# Exploring substitutions in a nanobody against acylphosphatase

The target is an acylphosphatase from Nevskiaceae.

Target sequence: MSKSYRFVVTGRVQGVFFRRATQQRALQAGLDGWVRNRTDGAVEGRVCAADAAALDAFRTWLLRGPDRAQVQALQWEDCEDHLEPGFEVRG

Starting nanobody, numbered sequentially rather than by an antibody scheme: QVQLVESGGGLVQPGGSLRLSCAASGFTFRDSLMTWVRQAPGKGPEWIAVIWRGISFTRTDSTKGRFTISRDNAKNTLYLQMTSLKPEDTALYYCAKLDAASQGIEYRGPGTQVTVSS

Co-folded model of the target and the binder:
Amino acid sequence: MSKSYRFVVTGRVQGVFFRRATQQRALQAGLDGWVRNRTDGAVEGRVCAADAAALDAFRTWLLRGPDRAQVQALQWEDCEDHLEPGFEVRG
Amino acid sequence: QVQLVESGGGLVQPGGSLRLSCAASGFTFRDSLMTWVRQAPGKGPEWIAVIWRGISFTRTDSTKGRFTISRDNAKNTLYLQMTSLKPEDTALYYCAKLDAASQGIEYRGPGTQVTVSS
Repeated sequence: MSKSYRFVVTGRVQGVFFRRATQQRALQAGLDGWVRNRTDGAVEGRVCAADAAALDAFRTWLLRGPDRAQVQALQWEDCEDHLEPGFEVRG
Repeated sequence: QVQLVESGGGLVQPGGSLRLSCAASGFTFRDSLMTWVRQAPGKGPEWIAVIWRGISFTRTDSTKGRFTISRDNAKNTLYLQMTSLKPEDTALYYCAKLDAASQGIEYRGPGTQVTVSS
């Protein structure tokens, strides 16, 4: 059974390759979803998988992000979104 | 050389509290991905919580809200605060330093036993 989550990452998270790195990590782990920059400076997205361990590993990666990022906070909440296969960068 | 040494375990009654400590040396503690893992007899290892710098989360719903991971970078120490303990929390608890890229365990301590029994 798949579980879906919404996430919001705040801090120095835009302009540091965050969206591309998130996509690469998600594709490597077989996760579905998307990521985008928000106008307030945050990075947000959705992620879905049947494998709880893969979701936990992705959440753990978001705590750090790519090397140039400085993550100050991570919001992670259950959601009921149905996501298309693959992981894309939206905007 | 890296060392991780846990302490603070022991025998506690159900409903009780314990704070586990993990003293770290031999690496740059403030820039490390750290975790607590527990191992109960006859069960596989269970990842409890993870912390990167000042951001953390607790993995399992059964321990969420009861267990809190934290760190004190000035003392090179990782903590696990456990409250509302239940007999099913009985396990060997160990801390570990994870590789940031693979998230595999690079180093772990010998662990500290927590036993919850009336």

Nothing here has been measured in a lab: every structure and every effect on binding is a computed prediction.

## Ile55 to Gln

The first candidate changes Ile55 to Gln in the binder's CDR2 loop, where isoleucine rests against the target's Leu63, Val71 and Gln72. With this substitution, the predicted affinity for the target falls sharply.

The model cannot place the variant reliably, so there are no new contacts to read. A polar amide is probably a poor partner for the greasy side chains of this patch. The starting design remains the parent sequence, the best so far and the one the next candidate builds on.

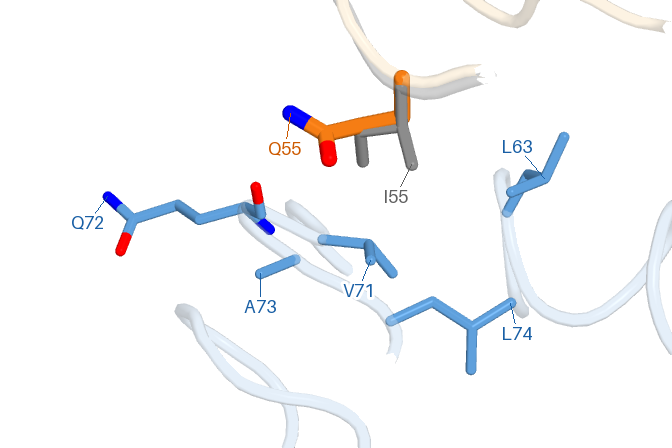
Ile55 to Gln, overlaid on the parent's pose, with the old side chain in gray, the new one in orange and target residues including Leu63, Val71 and Gln72 in blue. These views use one predicted model apiece and draw its polar contacts as dashes; the discussion ignores those that don't recur across predictions.

## Gln103 to Ser

In CDR3, the binder's Gln103 lies against Ala57 and Thr60 on a target helix and hydrogen bonds to the backbone of Ala57. According to the structural model, Gln103 to Ser decreases binding to the target.

No dependable pose emerges. Serine can make hydrogen bonds too, but it is likely too short to cover the surface that glutamine reaches. The parent sequence stays as it is.

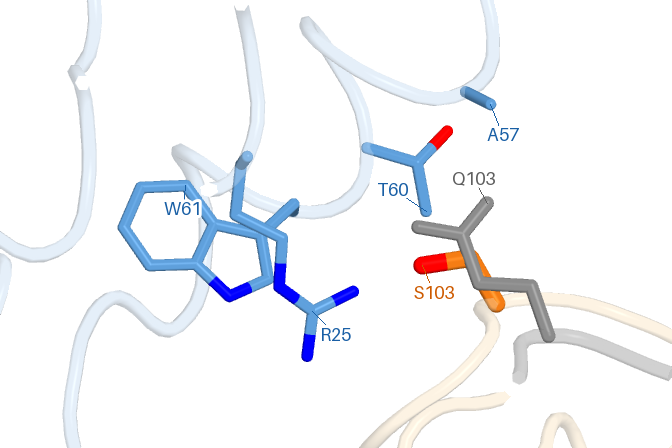
Gln103 to Ser beside target residues Arg25, Ala57, Thr60 and Trp61.

## Gln103 to Leu

Gln103 to Leu replaces the same glutamine, which touches target Ala57 and Thr60, with a hydrocarbon of similar size. Honestly, this mutant looks like an improvement in predicted binding.

Leu103 gives up the hydrogen bond but still meets both target residues, and the binder's Val50 picks up a contact with target Leu63. Taken with the serine result, this suggests that covering the helix matters more here than hydrogen bonding to it. Leucine is also less costly to pull out of water than an amide. Leu103 joins the parent sequence.

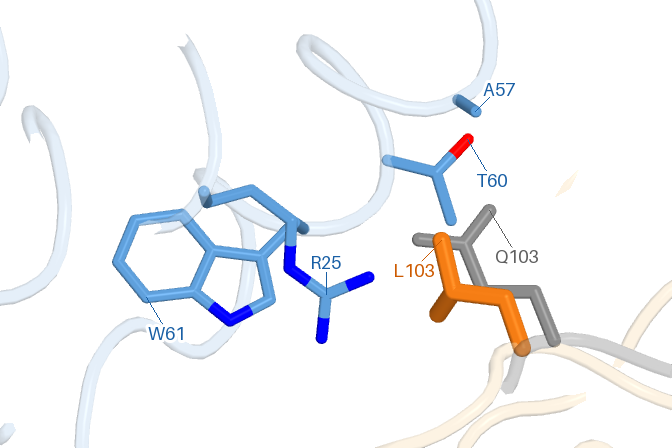
Gln103 to Leu beside target residues Arg25, Ala57, Thr60 and Trp61.

## Phe57 to Leu

Back in CDR2, the ring of the binder's Phe57 spreads across Arg59, Thr60 and Leu63 on the target helix. On the predictions, I'd call Phe57 to Leu a heavy loser for binding the target.

The complex no longer has a trustworthy modelled arrangement. Leucine is still hydrophobic, so greasiness alone seems insufficient at this position. Phe57 stays.

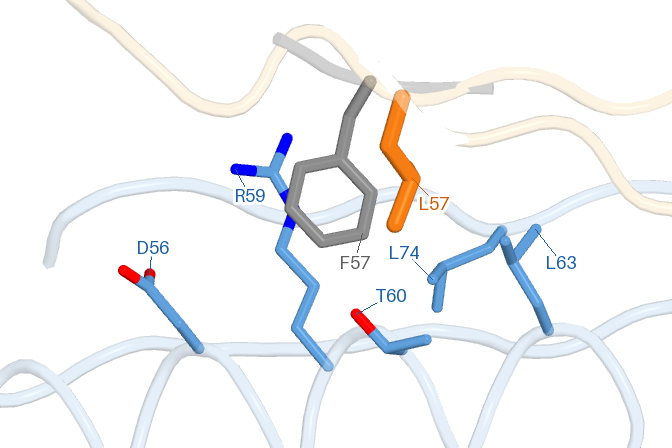
Phe57 to Leu, with target Arg59, Thr60 and Leu63 among the residues shown.

## Phe57 to Met

Phe57 to Met puts a flexible, sulfur-containing chain where the ring meets target Arg59, Thr60 and Leu63. With methionine, the binder is predicted to hold the target far less firmly.

Its position on the target is uncertain. A floppy chain may fail to reproduce the ring's broad contact while offering no new attraction in exchange. The parent sequence is unchanged.

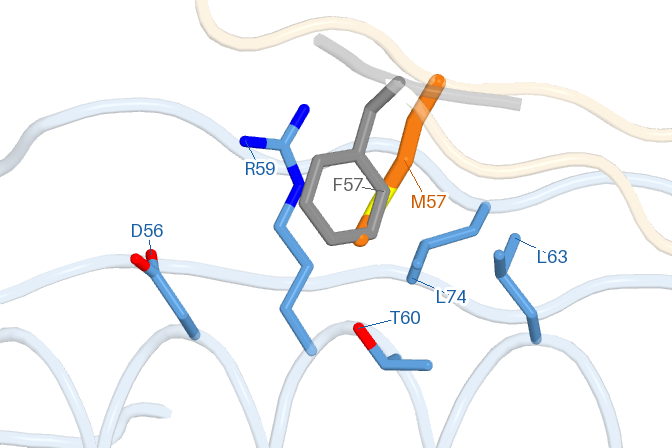
Phe57 to Met near the target's Asp56, Arg59, Thr60, Leu63 and Leu74.

## Phe57 to Ile

Phe57 to Ile presents those same target residues with a side chain that branches close to the backbone. With isoleucine here, the computed affinity drops steeply.

Again the model gives no reliable pose. Leucine, methionine and isoleucine differ in shape yet fare alike, which suggests that a nonpolar chain does not make up for losing the ring. The substitution is set aside.

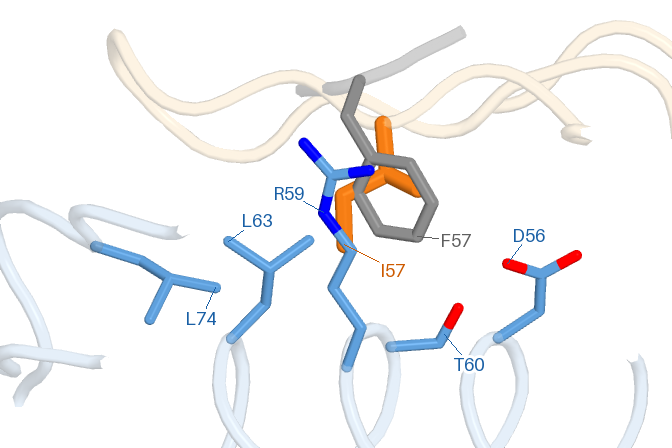
Phe57 to Ile near the target's Asp56, Arg59, Thr60, Leu63 and Leu74.

## Val50 to Gln

The binder's Val50, at the start of CDR2, touches target Leu63 in the parent sequence. According to the structural model, Val50 to Gln greatly decreases binding.

Without a credible pose, the reason is an inference: glutamine is longer and more polar than valine, and either trait could be awkward next to a leucine. Val50 is kept.

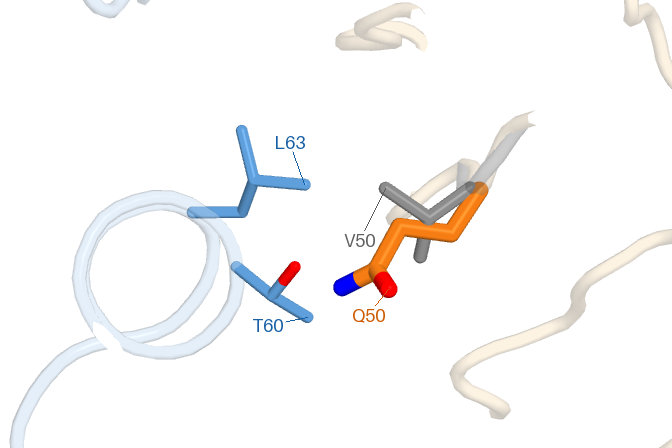
Val50 to Gln, overlaid on the parent's pose, with target Thr60 and Leu63.

## Val50 to Trp

Val50 to Trp replaces that small neighbor of target Leu63 with the largest side chain available. Honestly, the mutant looks like a big step backward in the predictions.

The model does not settle on a bound arrangement. Since both a polar and an aromatic replacement do badly, and both are larger than valine, limited room is a plausible common cause. The parent sequence keeps its valine.

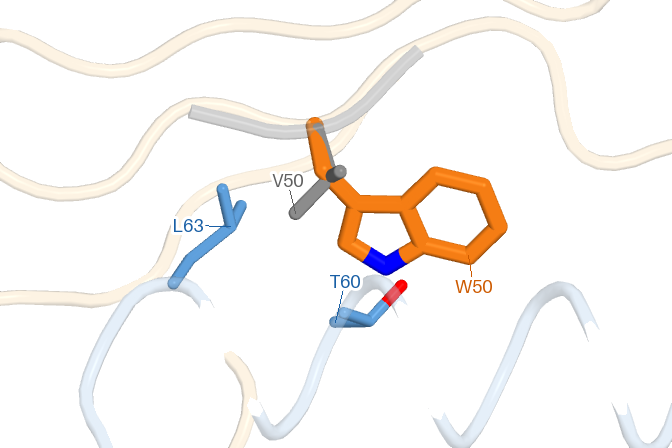
Val50 to Trp, overlaid on the parent's pose, with target Thr60 and Leu63.

## Ile55 to Leu

The binder's Ile55 spans Leu63 on the target helix and Val71 and Gln72 on a nearby strand. Ile55 to Leu keeps the same atoms and moves the branch point outward. I'd call it a predicted winner for binding the target.

Leu55 touches the same residues as before. Elsewhere, binder Leu103 gains a contact with target Arg25, while binder Val50 loses its contact with Leu63. These shifts do not clearly explain the gain, though leucine may simply sit more comfortably. Leu55 is carried forward alongside Leu103.

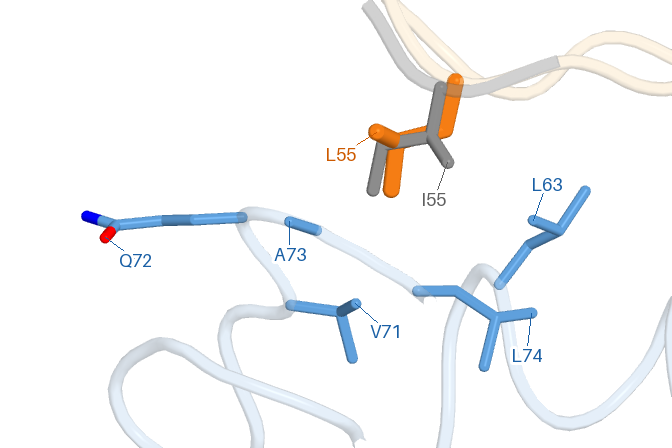
Ile55 to Leu, with target Leu63, Val71 and Gln72 among the residues shown.

## Ala100 to Gly

Ala100, in the binder's CDR3, leans on target Arg64, and Ala100 to Gly removes its methyl group. With glycine, the binder is expected to hold the target about as firmly.

Gly100 only grazes the target's Trp61 and Arg64, so the methyl contact appears to contribute little. With no clear gain, the parent sequence retains alanine.

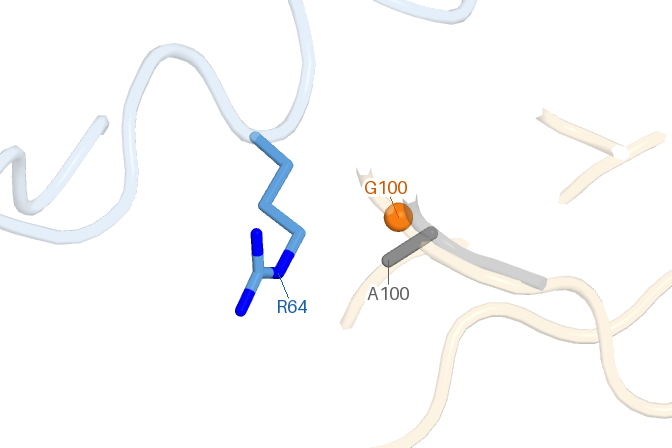
Ala100 to Gly next to target Arg64.

## Phe57 to Leu alongside Leu55

This candidate repeats Phe57 to Leu, now with Leu55 nearby in the binder. The ring being replaced still covers target Arg59, Thr60 and Leu63. With the substitution, the modelled affinity falls a long way.

This time there is a pose to inspect. Leu57 reaches Arg59 and Leu63 but not Thr60, and Leu33 in the binder's CDR1 loses Thr60 as well. Poorer coverage of the helix, with nothing gained in return, may account for the drop. The candidate is not kept.

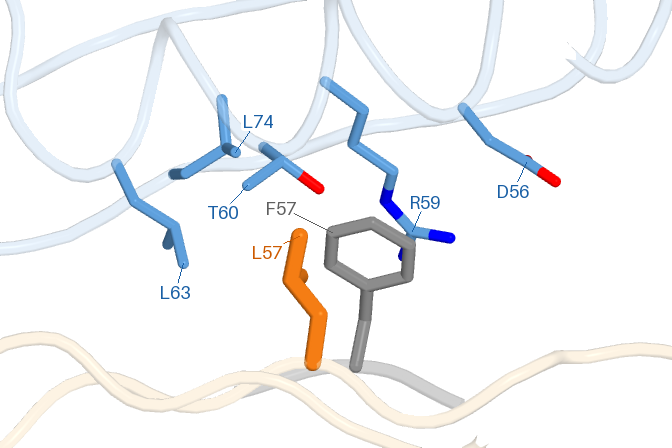
Phe57 to Leu in the Leu55 background, near target residues including Arg59, Thr60 and Leu63.

## Leu55 to Ser

Leu55 to Ser puts a small hydroxyl side chain where the binder meets target Leu63, Val71 and Gln72. According to the structural model, this decreases binding.

Ser55 forms a hydrogen bond to the backbone of Gln72, but the leucine's nonpolar contacts are gone. The new bond probably cannot repay that loss, since water is already a good partner for both groups. Leu55 remains in the parent sequence.

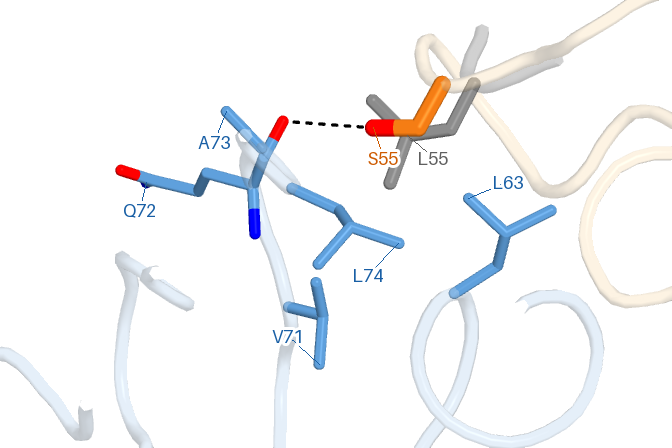
Leu55 to Ser beside target Leu63 and the stretch from Val71 to Leu74.

## Trp52 to Lys

The binder's Trp52, in CDR2, lies against target Leu63 and Arg64. Trp52 to Lys exchanges its rings for a flexible, positively charged chain. Honestly, this mutant looks like a major step backward for predicted binding.

No convincing pose is found. Lysine likely forfeits a broad packing surface while bringing a positive charge close to the target's arginine. Trp52 stays.

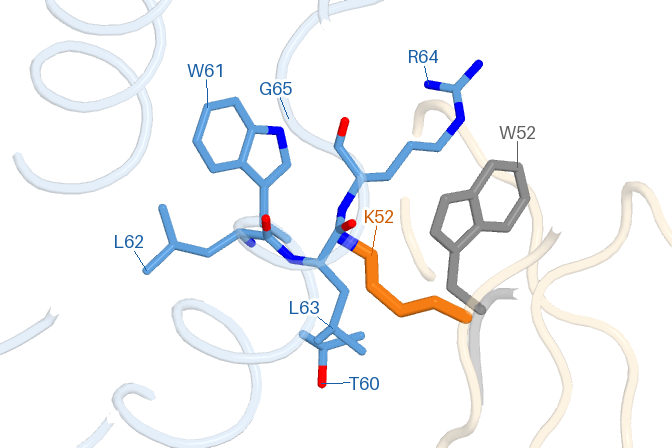
Trp52 to Lys, overlaid on the parent's pose, with target residues Thr60 through Gly65.

## Phe57 to Asp

Phe57 to Asp places a short, negatively charged side chain where the binder's ring contacts target Arg59, Thr60 and Leu63. Going by the model, I'd call it a winner for binding the target.

Asp57 forms a salt bridge with target Arg59 and still touches Leu63. Its surroundings adjust too. Binder Thr58 gains a backbone hydrogen bond to that arginine, and the binder's own Arg59, which happens to share its number, now sits close to it despite their like charges. Binder Val50 trades target Thr60 for Leu63, and binder Ala100 no longer packs against target Arg64.

The likely lesson is that aspartate supplies something leucine, methionine and isoleucine cannot: a charge that complements the target. Asp57 enters the parent sequence.

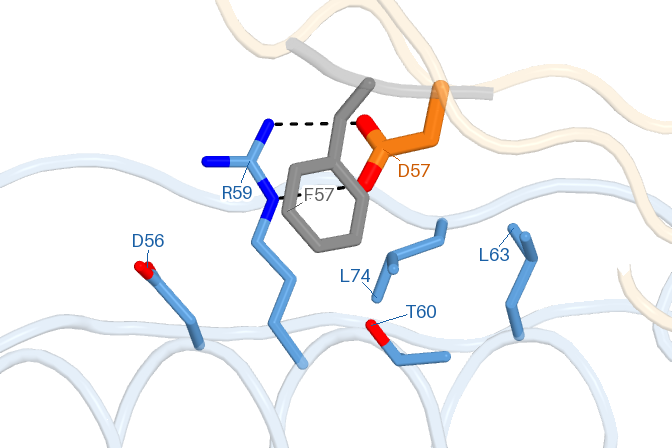
Phe57 to Asp near the target's Asp56, Arg59, Thr60, Leu63 and Leu74.

## Ala101 to Ser

In CDR3, the binder's Ala101 hydrogen bonds to target Arg25 through its backbone. With Ala101 to Ser, the binder is predicted to hold the target about as firmly as before.

Ser101 makes the same bond. Because that interaction uses the main chain, the added hydroxyl probably has little to do. The parent sequence keeps Ala101.

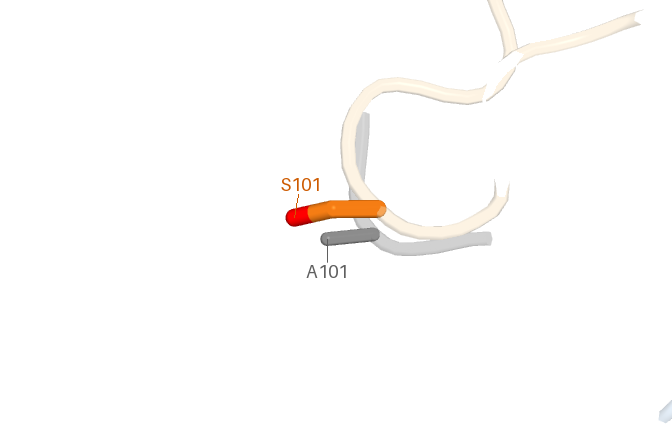
Ala101 to Ser, with no target residue near enough to be drawn.

## Leu98 to Ser

Leu98, also in the binder's CDR3, only brushes target Thr60. With Leu98 to Ser, the predicted affinity falls sharply.

Ser98 has no consistent contact with the target, and binder Trp52 loses its hold on target Leu63. New hydrogen bonds appear, from binder Arg59 to the backbone of target Asp56 and from the backbone of binder Ser102 to target Arg25, but they evidently do not compensate. Leucine's faint direct contact cannot readily explain so large an effect, so it may instead brace the binding loops. Leu98 is retained.

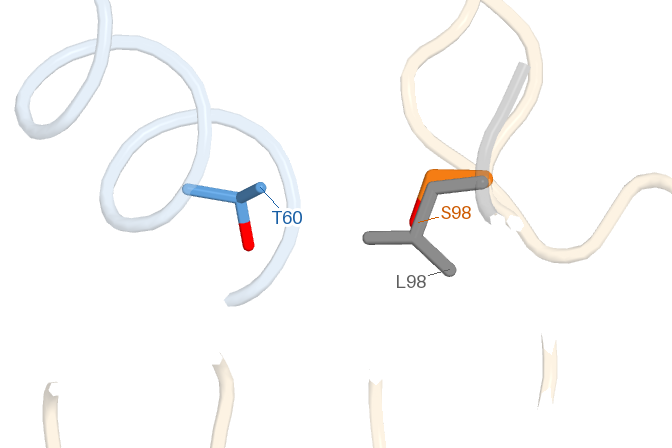
Leu98 to Ser next to target Thr60.

## Leu55 to Val

Leu55 to Val shortens the binder side chain facing target Leu63, Val71 and Gln72 while keeping it nonpolar. According to the structural model, the substitution increases binding to the target.

Val55 stays against Leu63 and Gln72 but no longer reaches Val71, so the contacts alone do not explain the gain. A compact side chain may suit the loop now that Asp57 is nearby, although valine is tried only in this background. Val55 is carried forward.

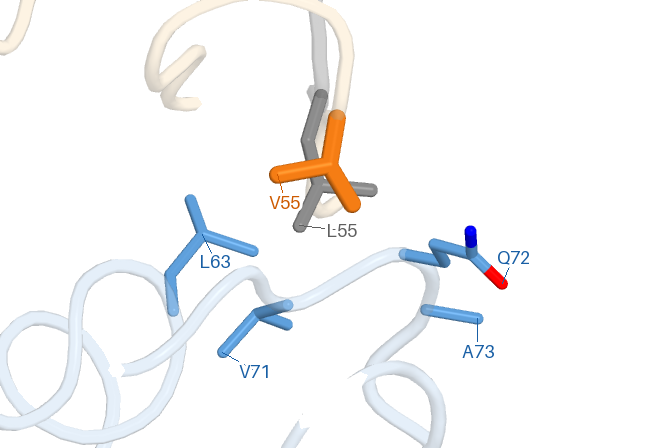
Leu55 to Val beside target Leu63, Val71, Gln72 and Ala73.

## Arg59 to Asp

The binder's Arg59, in CDR2, hydrogen bonds to target Thr60 and rests against the target's Arg59, positive beside positive. Arg59 to Asp reverses the charge on the binder's side. With this substitution, the binder is expected to hold the target much less firmly.

The model cannot place the variant with any certainty. The arginine's reach and hydrogen bond may outweigh its repulsion, and another carboxylate near binder Asp57 could bring repulsion of its own. The parent sequence keeps Arg59.

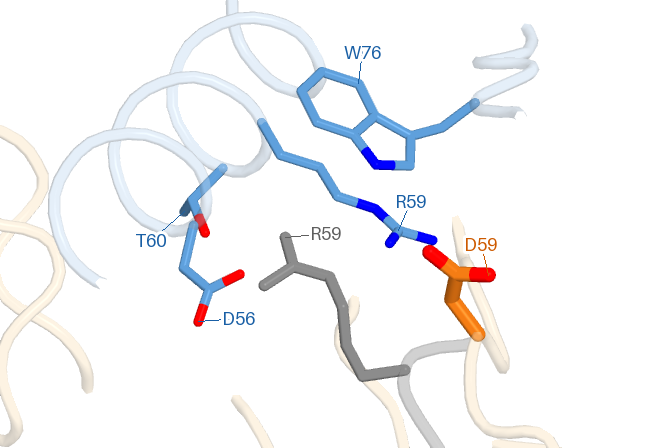
Binder Arg59 to Asp, overlaid on the parent's pose, with target Asp56, Arg59, Thr60 and Trp76.

## Ile55 to Val, Phe57 to Asp and Gln103 to Leu together

The best design overall differs from the start by Ile55 to Val (by way of leucine), Phe57 to Asp and Gln103 to Leu. It is predicted to bind far better than the starting nanobody, and its interface is modelled with confidence.

Final sequence: QVQLVESGGGLVQPGGSLRLSCAASGFTFRDSLMTWVRQAPGKGPEWIAVIWRGVSDTRTDSTKGRFTISRDNAKNTLYLQMTSLKPEDTALYYCAKLDAASLGIEYRGPGTQVTVSS

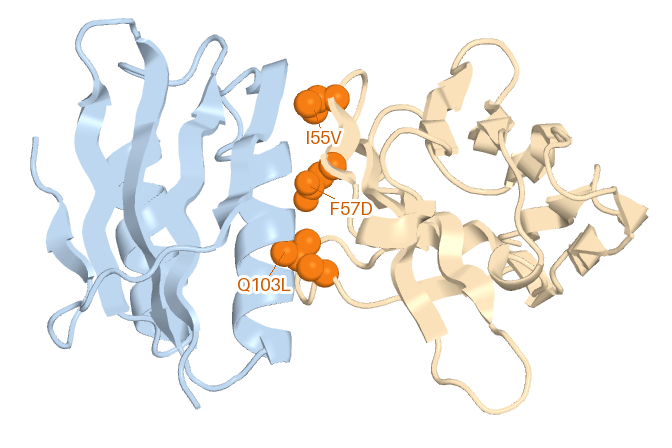
The whole final complex, with the target in pale blue, the binder in pale orange and the changed side chains Val55, Asp57 and Leu103 as orange spheres.

## What this target wants from a binder

The predictions favor nonpolar cover for the target helix around Thr60 and Leu63. In the final model, binder Leu33 meets Thr60, Val50 meets Leu63, and Trp52 spans Leu63 and Arg64. Binder position 50 appears to need a small side chain, and position 52 does far better with its aromatic rings than with lysine. Position 55 prefers an aliphatic residue against target Leu63 and Gln72, with valine ahead of leucine once Asp57 is present. Position 103 favors leucine, which ends up against target Thr60 and Trp61.

Around that core, the predictions favor polar partners for the target's arginines. Binder Asp57 pairs with target Arg59 while touching Leu63 and Leu74, and the backbones of binder Thr58, Ala100 and Ala101 hydrogen bond to target Arg59, Arg64 and Arg25, respectively. The small substitutions tried at positions 100 and 101 make little difference.

On the binder, the model argues against polar residues at 55, larger ones at 50, lysine at 52, serine at 103, and leucine, methionine or isoleucine at 57. It also favors keeping Leu98 and Arg59. One hardly contacts the target and the other sits beside a like charge, yet the replacement tried at each carries a large predicted cost.